# Fitting an antibody to the loops of a ribonuclease

The surface this antibody covers, on a ribonuclease from Actinomycetes, is made mostly of loops, with a few strands alongside. It offers exposed backbone, polar side chains and charges of both signs. The binder is an Fv, a VH domain paired with a VL domain. Every structure here is modelled, and every verdict on binding comes from a computed assessment of the interface rather than a measurement.

The target: MQTRQRPRRLWAKRLGVTASVFVSALGISALTTPANASTYDSCTVSGCSAARSANSIWQSDGYPGTRGWYDWPDGQCNFAGGTYYNNDGQLPAGDSFQEYDVYPRACGAHRDAYRIVVDLDTGEVWYSPDHYSDFYHL

The starting antibody: VH: EVQLQQSGPELVKPGASVKMSCKASGYTLSKYSIHWVKQKPGQGLEWIGFIGPNYGDTKYNEKFKGKATLTSDKSSSTAYMELSSLTSKDSAVYYCARLERKTYAFHYWGQGTTLTVSS VL: DVLMTQTPLSLPVSLGDQASISCRSSQSLLDNDDDNLLEWYLQKPGQSPKLLIYKASNRASGVPDRFSGSGSGTDFTLKISRVEAEDLGVYYCFQGLQRPFTFGGGTKLEIK

Here is the predicted structure of the unmutated complex.
């Protein structure tokens, strides 16, 4: 039902996007100082570059709030998951959040664990490589 | 080994306040939310609220706003719940539990604190 | 609030029987990744609740394989294939998707 969003629009961006899925940040171990419950003030771990690239595209799409698949460059799709509830309070508990997948794929394909989370109240964006266990500020 | 050790039973008079504790060991308290659950004798379970890990933010079930106040102290690895303006309806066992991020489930519970409010 | 309705309220069994407990939610419990955020807990007399099943169908560590959970969306079932004496107590379903988090009313598993 909710997977039938707007997959028909093809973004004009071509070269340079196809490898984003596999161009992890340098393999550098996270040297960020843990602030608290696995929430970090910066993003220098593997996947941060891909997360920033995905965020730029989601931002240009207007951070859609409707859950489903959206057009992505080079004939691919990516998934907007809708509300992130923050049920463990790891991010600011009073704010509203939306979550988005990082890595594009064929429309309707199985989703992986990589997410960005956008704070609708502050505009801050967080990357999670492990399905909301750790958050890195972008 | 993760453990949540709760404070002992409380017998209090109506109108008083009580502050009970949940001491965490085997992990860093500030890395997980602590949730509180009420169970009246012979009755079911009610979620009260949580205190979050990073900012110490709280969220309450609306039913318990103004009744319960959740705090924590990182230096003693202890979460607290204060119940105010006590009545006999507050007589219950109160549990603390740690929410696991990967499963979103309570794998670790305290043993419970029995509160009796009696005139 | 998400209402959690358990049936039956009391379930008398003989040891070795299969037991089946139903939980229905007033709203879908599917999260943004199509995981059902529905849990089952067992509370034995004088004890804290103990997690049996998370995400509708995953057994917690140390839970015997005679326990199984199933269902999706709004309808969920806990089954015990062969009831043992240690399984007696009150079973609660729980939703952890939308605040306030809510428990079902409980099902007391007891010997006939």
């Amino acid at each position: 039902m909710q997977t039938r969003q707007r997959p028909r629009r093809l973004w004009a961006k071509r070269l340079g996007v196809t490898a984003s899925v596999f161009v992890s940040a340098l393999g550098i171990s996270a040297l960020t100082t843990p602030a608290n419950a696995s929430t970090y003030d910066s993003c220098t771990v593997s996947g941060c570059s891909a997360a920033r690239s995905a965020n730029s595209i989601w931002q240009s799409d207007g951070y859609p709030g409707t859950r489903g698949w959206y057009d992505w460059p080079d004939g691919q799709c990516n998934f907007a998951g809708g509300t992130y509830y923050n049920n463990d309070g790891q991010l600011p508990a009073g704010d509203s959040f939306q979550e988005y997948d990082v890595y594009p794929r064929a429309c309707g394909a199985h989703r992986d664990a990589y997410r960005i989370v956008v704070d609708l109240d502050t505009g801050e964006v967080w990357y999670s490589p492990d399905h909301y266990s750790d958050f890195y500020h972008l | 080994e993760v453990q949540l050790q709760q404070s002992g039973p409380e017998l209090v008079k109506p109108g008083a306040s009580v502050k009970m504790s949940c001491k965490a060991s085997g992990y860093t308290l500030s890395k997980y939310s602590i949730h509180w659950v009420k169970q009246k004798p012979g009755q079911g379970l009610e979620w009260i609220g949580f205190i979050g890990p990073n900012y110490g933010d709280t969220k309450y079930n609306e039913k318990f706003k103004g009744k319960a106040t959740l705090t924590s102290d990182k230096s003693s690895s202890t979460a607290y719940m204060e119940l105010s303006s006590l009545t006999s309806k507050d007589s219950a066992v109160y549990y603390c539990a740690r929410l696991e991020r990967k499963t979103y489930a309570f794998h670790y519970w305290g043993q419970g604190t029995t509160l009796t409010v009696s005139s | 609030d998400v209402l959690m309705t358990q049936t039956p309220l009391s379930l008398p069994v003989s040891l070795g029987d299969q037991a089946s407990i139903s939980c229905r939610s007033s709203q879908s419990l599917l999260d943004n990744d199509d995981d059902n955020l529905l849990e089952w807990y067992l509370q034995k007399p004088g004890q804290s609740p103990k997690l049996l099943i998370y995400k509708a169908s995953n057994r917690a560590s140390g839970v015997p394989d005679r326990f199984s959970g199933s269902g999706s969306g709004t309808d969920f079932t806990l089954k015990i294939s062969r009831v043992e004496a240690e399984d007696l107590g009150v079973y609660y379903c729980f939703q952890g998707l939308q605040r306030p988090f809510t428990f079902g009313g409980g099902t007391k598993l007891e010997i006939k």

Numbering is sequential along each chain, with no antibody numbering scheme. Binder residues carry VH or VL, and all others belong to the target. Each design is made from the running best and compared with it.

At the start, the target loop from Tyr85 to Ala93 runs past CDR-L3 and the VH loops, while CDR-L1 meets Arg67, Glu99, Arg111, Arg115 and His131.

## The VH loops around Asp88 and Gln90

What do VH N54T/R101K do? The pair is predicted to be advantageous and becomes the running best. VH Thr54 keeps the asparagine's hydrogen bonds to Thr39 and the Gln90 backbone, and rests against Thr39 instead of Asn36. VH Arg101 lay against Asp88 and Ser133, bonding to the Ser133 backbone. The lysine forms a salt bridge with Asp88 and hydrogen bonds to Gln90 and the Tyr132 backbone. Charge pairing may help, but the pose also shifts, and neither substitution can take the credit alone.

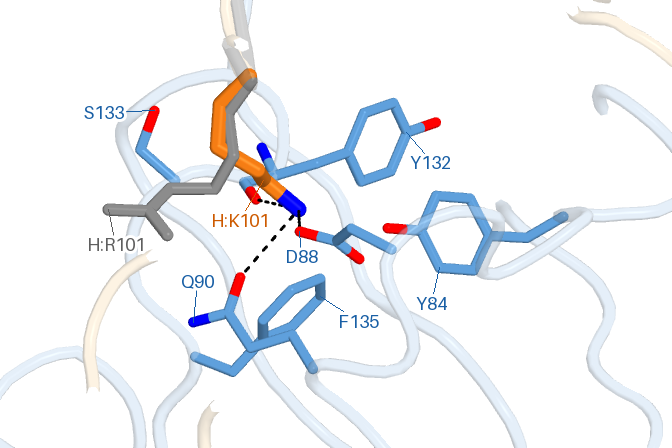
VH R101K near Asp88, Gln90, Tyr132 and Ser133, with the old binder overlaid on the new pose, the old side chain gray, the new one orange and target residues blue. Each close-up shows one of several predicted models, with close polar atoms joined by dashes; the text counts only contacts that most of the models share.

Does removing a methyl group with VH T58S matter? It is predicted to be advantageous, and is carried forward. Threonine and serine both only graze Ala93, so the local contacts do not explain the gain. Elsewhere, VH Ser33 gains a hydrogen bond to the Asp88 backbone and VL Arg99 one to the Ala93 backbone, while VH Phe50 leaves Asn87 and Asp88, and VH Thr54 loses its bond to Thr39. The effect may be an indirect settling of the loops.

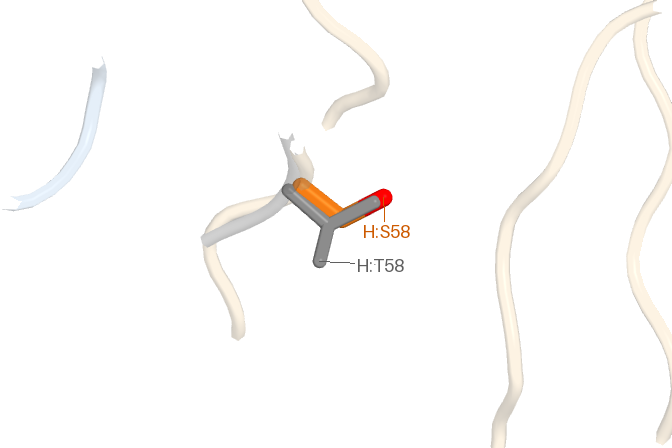
VH T58S, with the old binder overlaid on the new pose and no target residue near enough to draw.

## From Leu91 and Pro92 to the rim

How does VH Y55R with VL D33T fare? The combination is predicted to be severely damaging and is dropped. The model cannot place the antibody reliably, so only the old contacts are known. VH Tyr55 covered Leu91 and Pro92, a nonpolar patch suited to an aromatic ring. VL Asp33 paired with Arg115 and bonded to His131, despite lying near the like charge of Glu99. Either loss could be responsible.

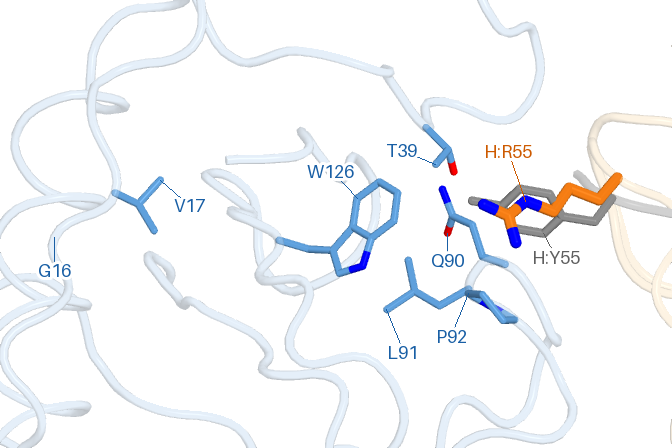
VH Y55R with Thr39, Gln90, Leu91, Pro92 and Trp126.

What about VH Y104A with VL R99Y? This design is predicted to be damaging, and the running best stands. VH Tyr104 only brushed Tyr84 and Tyr132, and alanine makes no lasting contact. VL Tyr99 bonds to the Asn86 backbone, where arginine reached that of Ala93. VL Asn32 also loses its packing against Glu99 and its backbone bond to Arg111, so part of the cost may arise in CDR-L1.

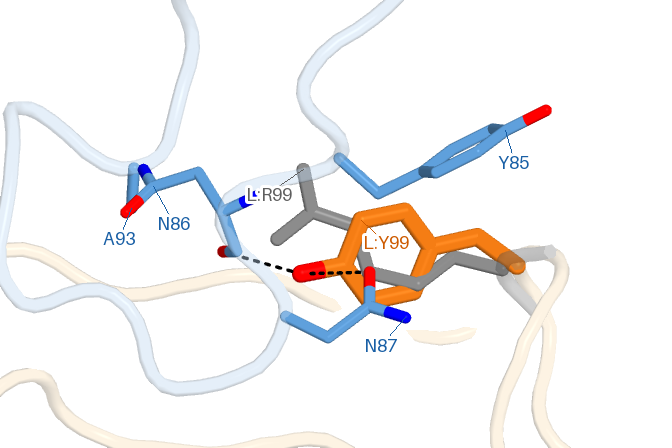
VL R99Y beside Tyr85, Asn86, Asn87 and Ala93.

How do the larger side chains of VH L29F/S30R fit? They are predicted to be tolerated, with no real change, and are not kept. Neither leucine nor phenylalanine at VH 29 holds a target contact, and VH Arg30 merely skims Ala35 and Asn36, where serine had no steady partner. VH Lys101 trades its Asp88 salt bridge for a hydrogen bond to Ser38, which suggests that bridge is replaceable.

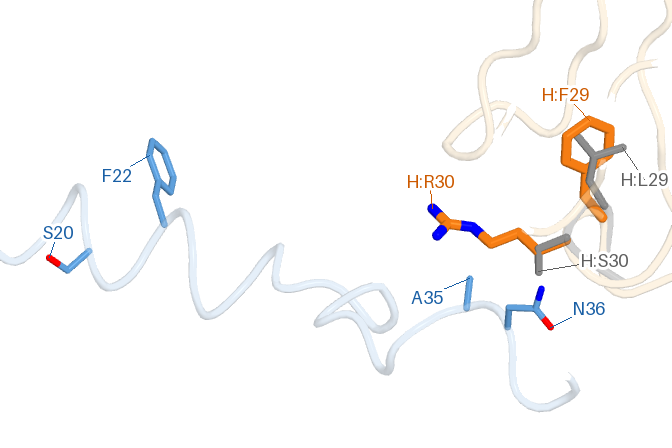
VH L29F/S30R near Ser20, Phe22, Ala35 and Asn36.

What follows from VH H35F/Y55G? The predicted effect is heavily damaging, and the design is discarded with no dependable pose. VH His35 sat at the fringe of Asn87, and phenylalanine would put a larger, nonpolar ring beside that polar residue. Glycine at VH 55 leaves no side chain to cover Leu91 and Pro92. Both are plausible causes.

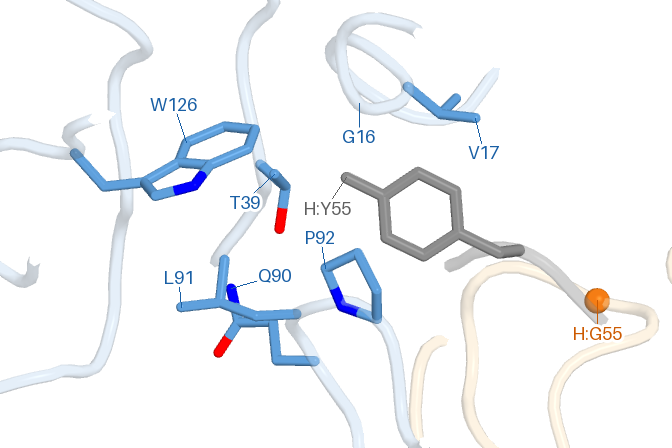
VH Y55G overlaid on the earlier design's pose, with Gln90, Leu91, Pro92 and Trp126.

## Asn87, His131 and their neighbours

How does CDR-L3 respond to VL R99Q/F101L? These substitutions are predicted to be advantageous and join the running best. VL Gln99 gives up arginine's bond to the Ala93 backbone for bonds to Asn87 and the Tyr85 backbone, partners the arginine had in the starting design. An amide can both donate and accept hydrogen bonds, which suits this polar stretch. VL Leu101 touches Asn87 more lightly than phenylalanine did. Meanwhile VH His35 bonds to the Asn87 backbone, VH Thr54 regains Thr39 and VH Lys59 settles against Ala93. The gain belongs to the pair.

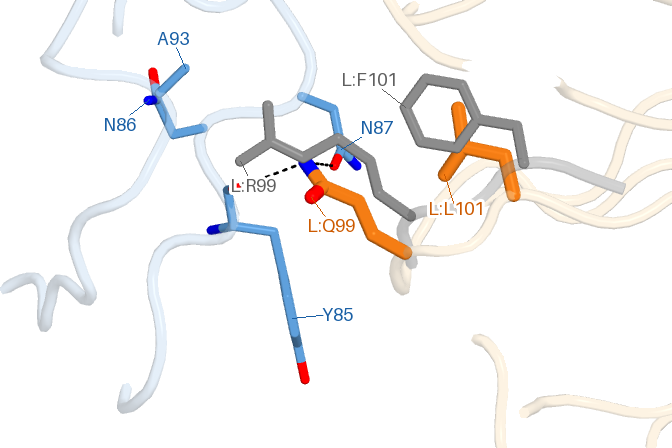
VL R99Q/F101L with Tyr85, Asn86, Asn87 and Ala93.

What happens with VH T54P and VL D33N? Together they are predicted to be strongly damaging, so neither stays. Proline has no hydroxyl or backbone NH to offer, and VH 54 loses its bonds to Thr39 and the Gln90 backbone, keeping just a glancing contact with Gly89. VL Asn33 still leans on His131, but without aspartate's hydrogen bond to it or the salt bridges to Arg111 and Arg115. The bridge from VL Asp34 to Arg67 goes too. Asparagine is close to aspartate in shape, so the missing charge probably matters, though the proline shares suspicion.

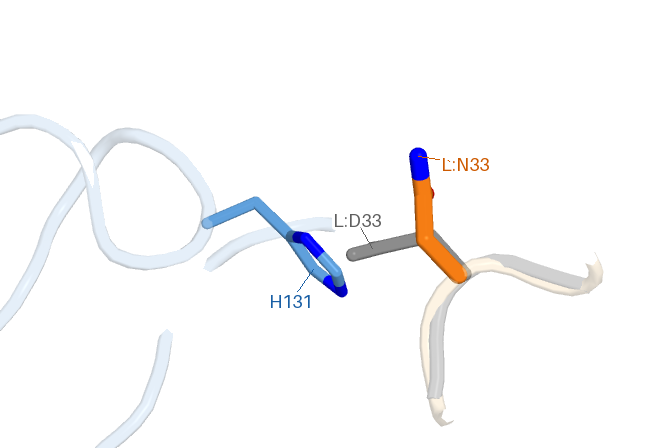
VL D33N beside His131, with the old binder overlaid on the new pose.

Where do VH S33R/Y55P lead? This pair is predicted to be very damaging and is set aside, with no trustworthy placement on the target. VH Ser33 nestled against Asp88 and bonded to its backbone. Arginine could complement that acid in principle, but may be too long for the space. Proline removes the ring over Leu91 and Pro92 and constrains the CDR-H2 backbone.

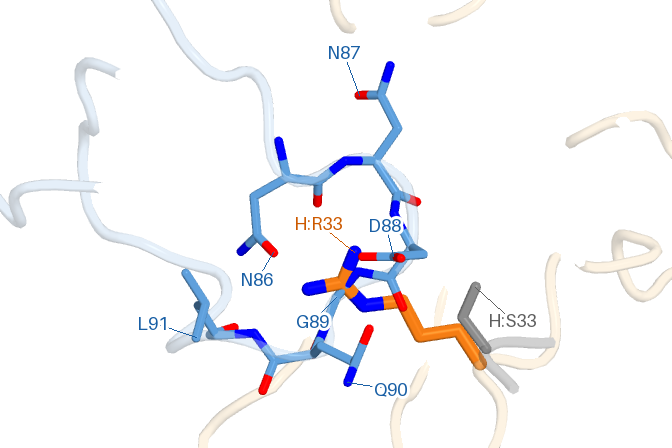
VH S33R overlaid on the earlier design's pose, with the target loop from Asn86 to Leu91.

## Along the loop from Tyr85 to Ala93

What is the effect of VH G52Y with VL Q98W? The prediction is that they are severely damaging, and the running best is unchanged. VH Gly52 lay just within reach of Gly89, and VL Gln98 rested on Tyr85. Two bulky rings may crowd the loop, but with no credible pose that remains an inference.

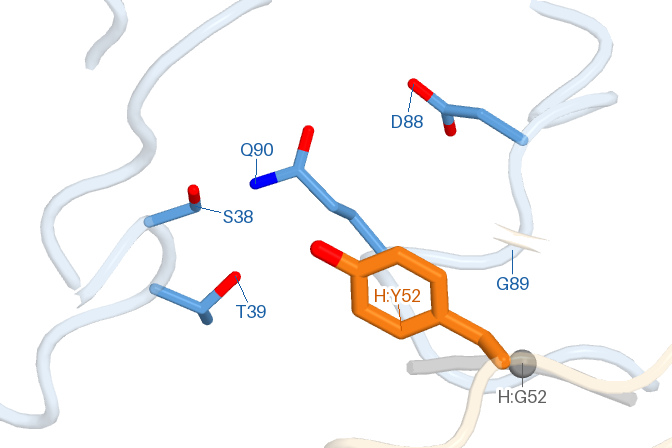
VH G52Y overlaid on the earlier design's pose, near Ser38, Thr39, Asp88, Gly89 and Gln90.

And VH S30T with VL G96D? They are predicted to be damaging and are left behind. VH Thr30 brushes Ala35 as well as the Asn36 that serine grazed, and VL Asp96 retains glycine's backbone bond to Asn87. These contacts do not account for the decline. An unpaired charge or the loss of glycine's flexibility might contribute.

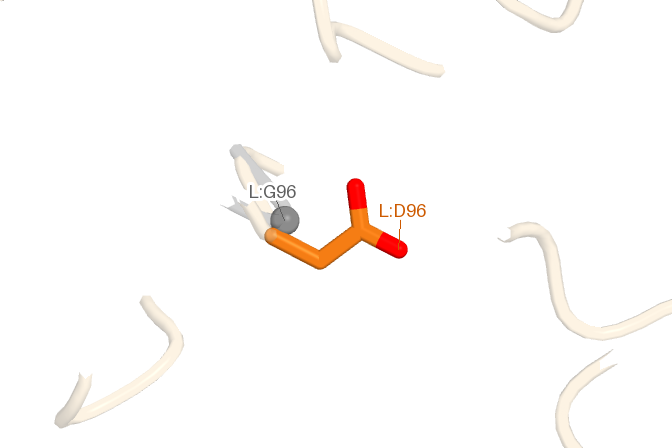
VL G96D, with no target residue close enough to appear.

How does CDR-H2 take VH G52A/Y55N? A strongly damaging effect is predicted, and the design goes no further. VH Ala52 sits more firmly against Gly89 than glycine did, but VH Asn55 has no stable contact where tyrosine covered Leu91 and Pro92. VH Pro53 comes away from Gly89 and Gln90, and VH Thr54 loses its Thr39 bond. The added methyl may displace the loop, or the missing ring may leave it unsupported.

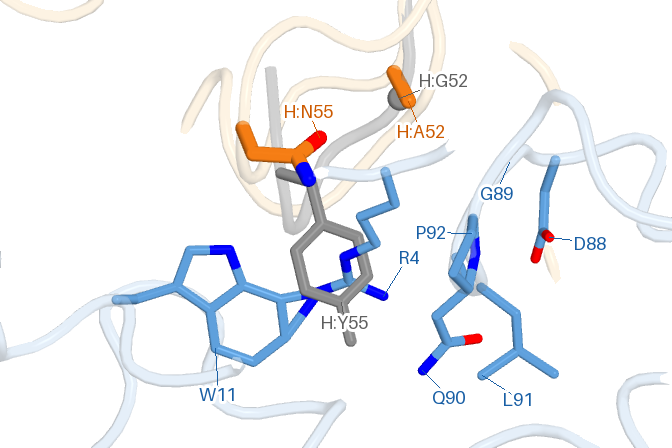
VH G52A/Y55N with the target loop from Asp88 to Pro92.

What comes of VH D57R with VL L97M? This design is predicted to be highly damaging and is not retained. VH Asp57 lay against Ala93 and bonded to its backbone, while VL Leu97 rested on Tyr85 and made a backbone bond to Asn87. The new pose is too uncertain to read. Reversing the charge is the more drastic chemical change, but it is not tested alone.

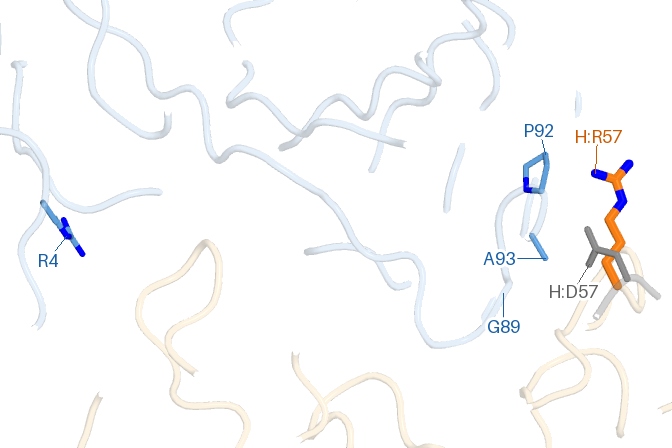
VH D57R near Gly89, Pro92 and Ala93.

## Around Asp88 and at the edges

What changes with VH P53R and VL N32E? The pair is predicted to be tolerated, leaving the running best in place. Proline lay against Gly89 and Gln90, whereas VH Arg53 adds a salt bridge to Asp88, a hydrogen bond to Gln90 and backbone bonds to Asp88 and Gly89. VL Glu32 keeps its backbone bonds to Arg67 and Arg111 but loses asparagine's bonds to Glu99 and the Thr83 backbone, leaving an acid against an acid. VH Ser33 and VH Thr54 lose bonds to Asp88 and Thr39, respectively. Gains and losses may simply cancel.

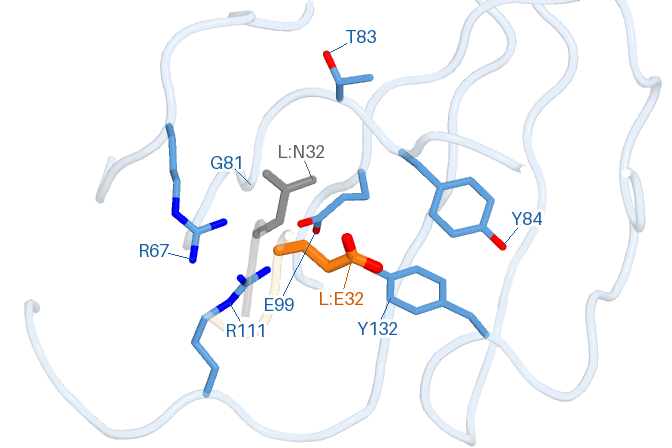
VL N32E among Arg67, Gly81, Thr83, Glu99, Arg111 and Tyr132.

What do VH T28S/Y104Q bring? They are predicted to be advantageous, and both enter the running best. VH Ser28 lies against Asn36, where threonine had no steady contact. VH Gln104 replaces tyrosine's faint contact with Tyr84 and Tyr132 with a hydrogen bond to Asp88, a natural partner for an amide donor. The pose shifts and VH Lys101 loses its bond to Gln90, so the gain cannot be assigned to one contact.

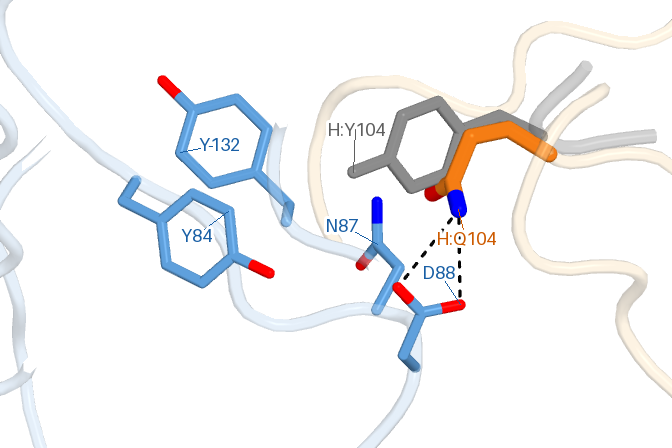
VH Y104Q with Tyr84, Asn87, Asp88 and Tyr132.

How do VH S33A/K101R compare? They are predicted to be tolerated, making no appreciable difference, and are not adopted. VH Ala33 loses serine's bond to the Asp88 backbone. VH Arg101 exchanges lysine's bond to Ser38 for a salt bridge with Asp88, a bond to Gln90 and contact with Ser133. VH Gln104 lets go of Asp88, and VH Leu99 leaves Asn87. Asp88 appears to accept alternative sets of partners.

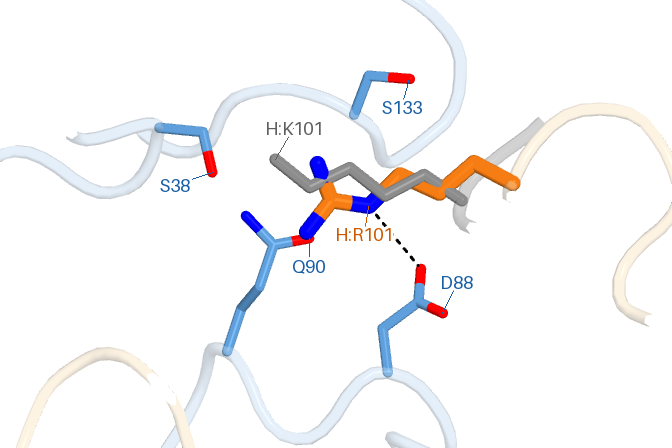
VH K101R beside Ser38, Asp88, Gln90 and Ser133.

## What this surface asks of a binder

The best design overall carries VH T28S/N54T/T58S/R101K/Y104Q and VL R99Q/F101L. Its interface is modelled with confidence, and it is predicted to bind far better than the start.

Its sequence: VH: EVQLQQSGPELVKPGASVKMSCKASGYSLSKYSIHWVKQKPGQGLEWIGFIGPTYGDSKYNEKFKGKATLTSDKSSSTAYMELSSLTSKDSAVYYCARLEKKTQAFHYWGQGTTLTVSS VL: DVLMTQTPLSLPVSLGDQASISCRSSQSLLDNDDDNLLEWYLQKPGQSPKLLIYKASNRASGVPDRFSGSGSGTDFTLKISRVEAEDLGVYYCFQGLQQPLTFGGGTKLEIK

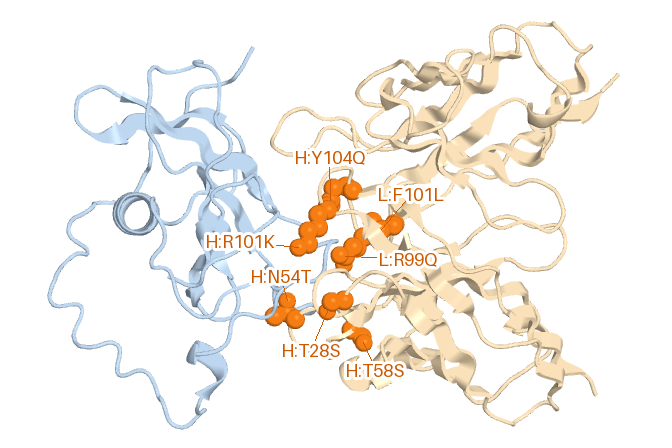
The whole final complex, with the target pale blue, the binder pale orange and side chains that differ from the start as orange spheres.

The predictions favor polar partners along the Tyr85 to Gln90 stretch: glutamine at VL 99 and histidine at VH 35 for Asn87, glutamine at VH 104 and a small residue at VH 33 for Asp88, and threonine at VH 54 for Thr39 and Gln90. Either lysine or arginine can serve at VH 101. At the margin, serine at VH 58 is the only substitution with a predicted benefit shown in isolation.

They also favor keeping VH Tyr55 over Leu91 and Pro92, VH Asp57 against Ala93, and VL Asp33 and VL Asp34 facing the target's arginines. Every design that replaces VH Tyr55 or VL Asp33 is predicted to be strongly damaging, although each carries a second substitution.

With the same caveat, the predictions argue against bulk at VH 33 or VH 52, proline at VH 54 or VH 55, a positive charge at VH 57 and an acid at VL 96. Extra salt bridges to Asp88 bring no predicted gain when neighbouring hydrogen bonds are given up.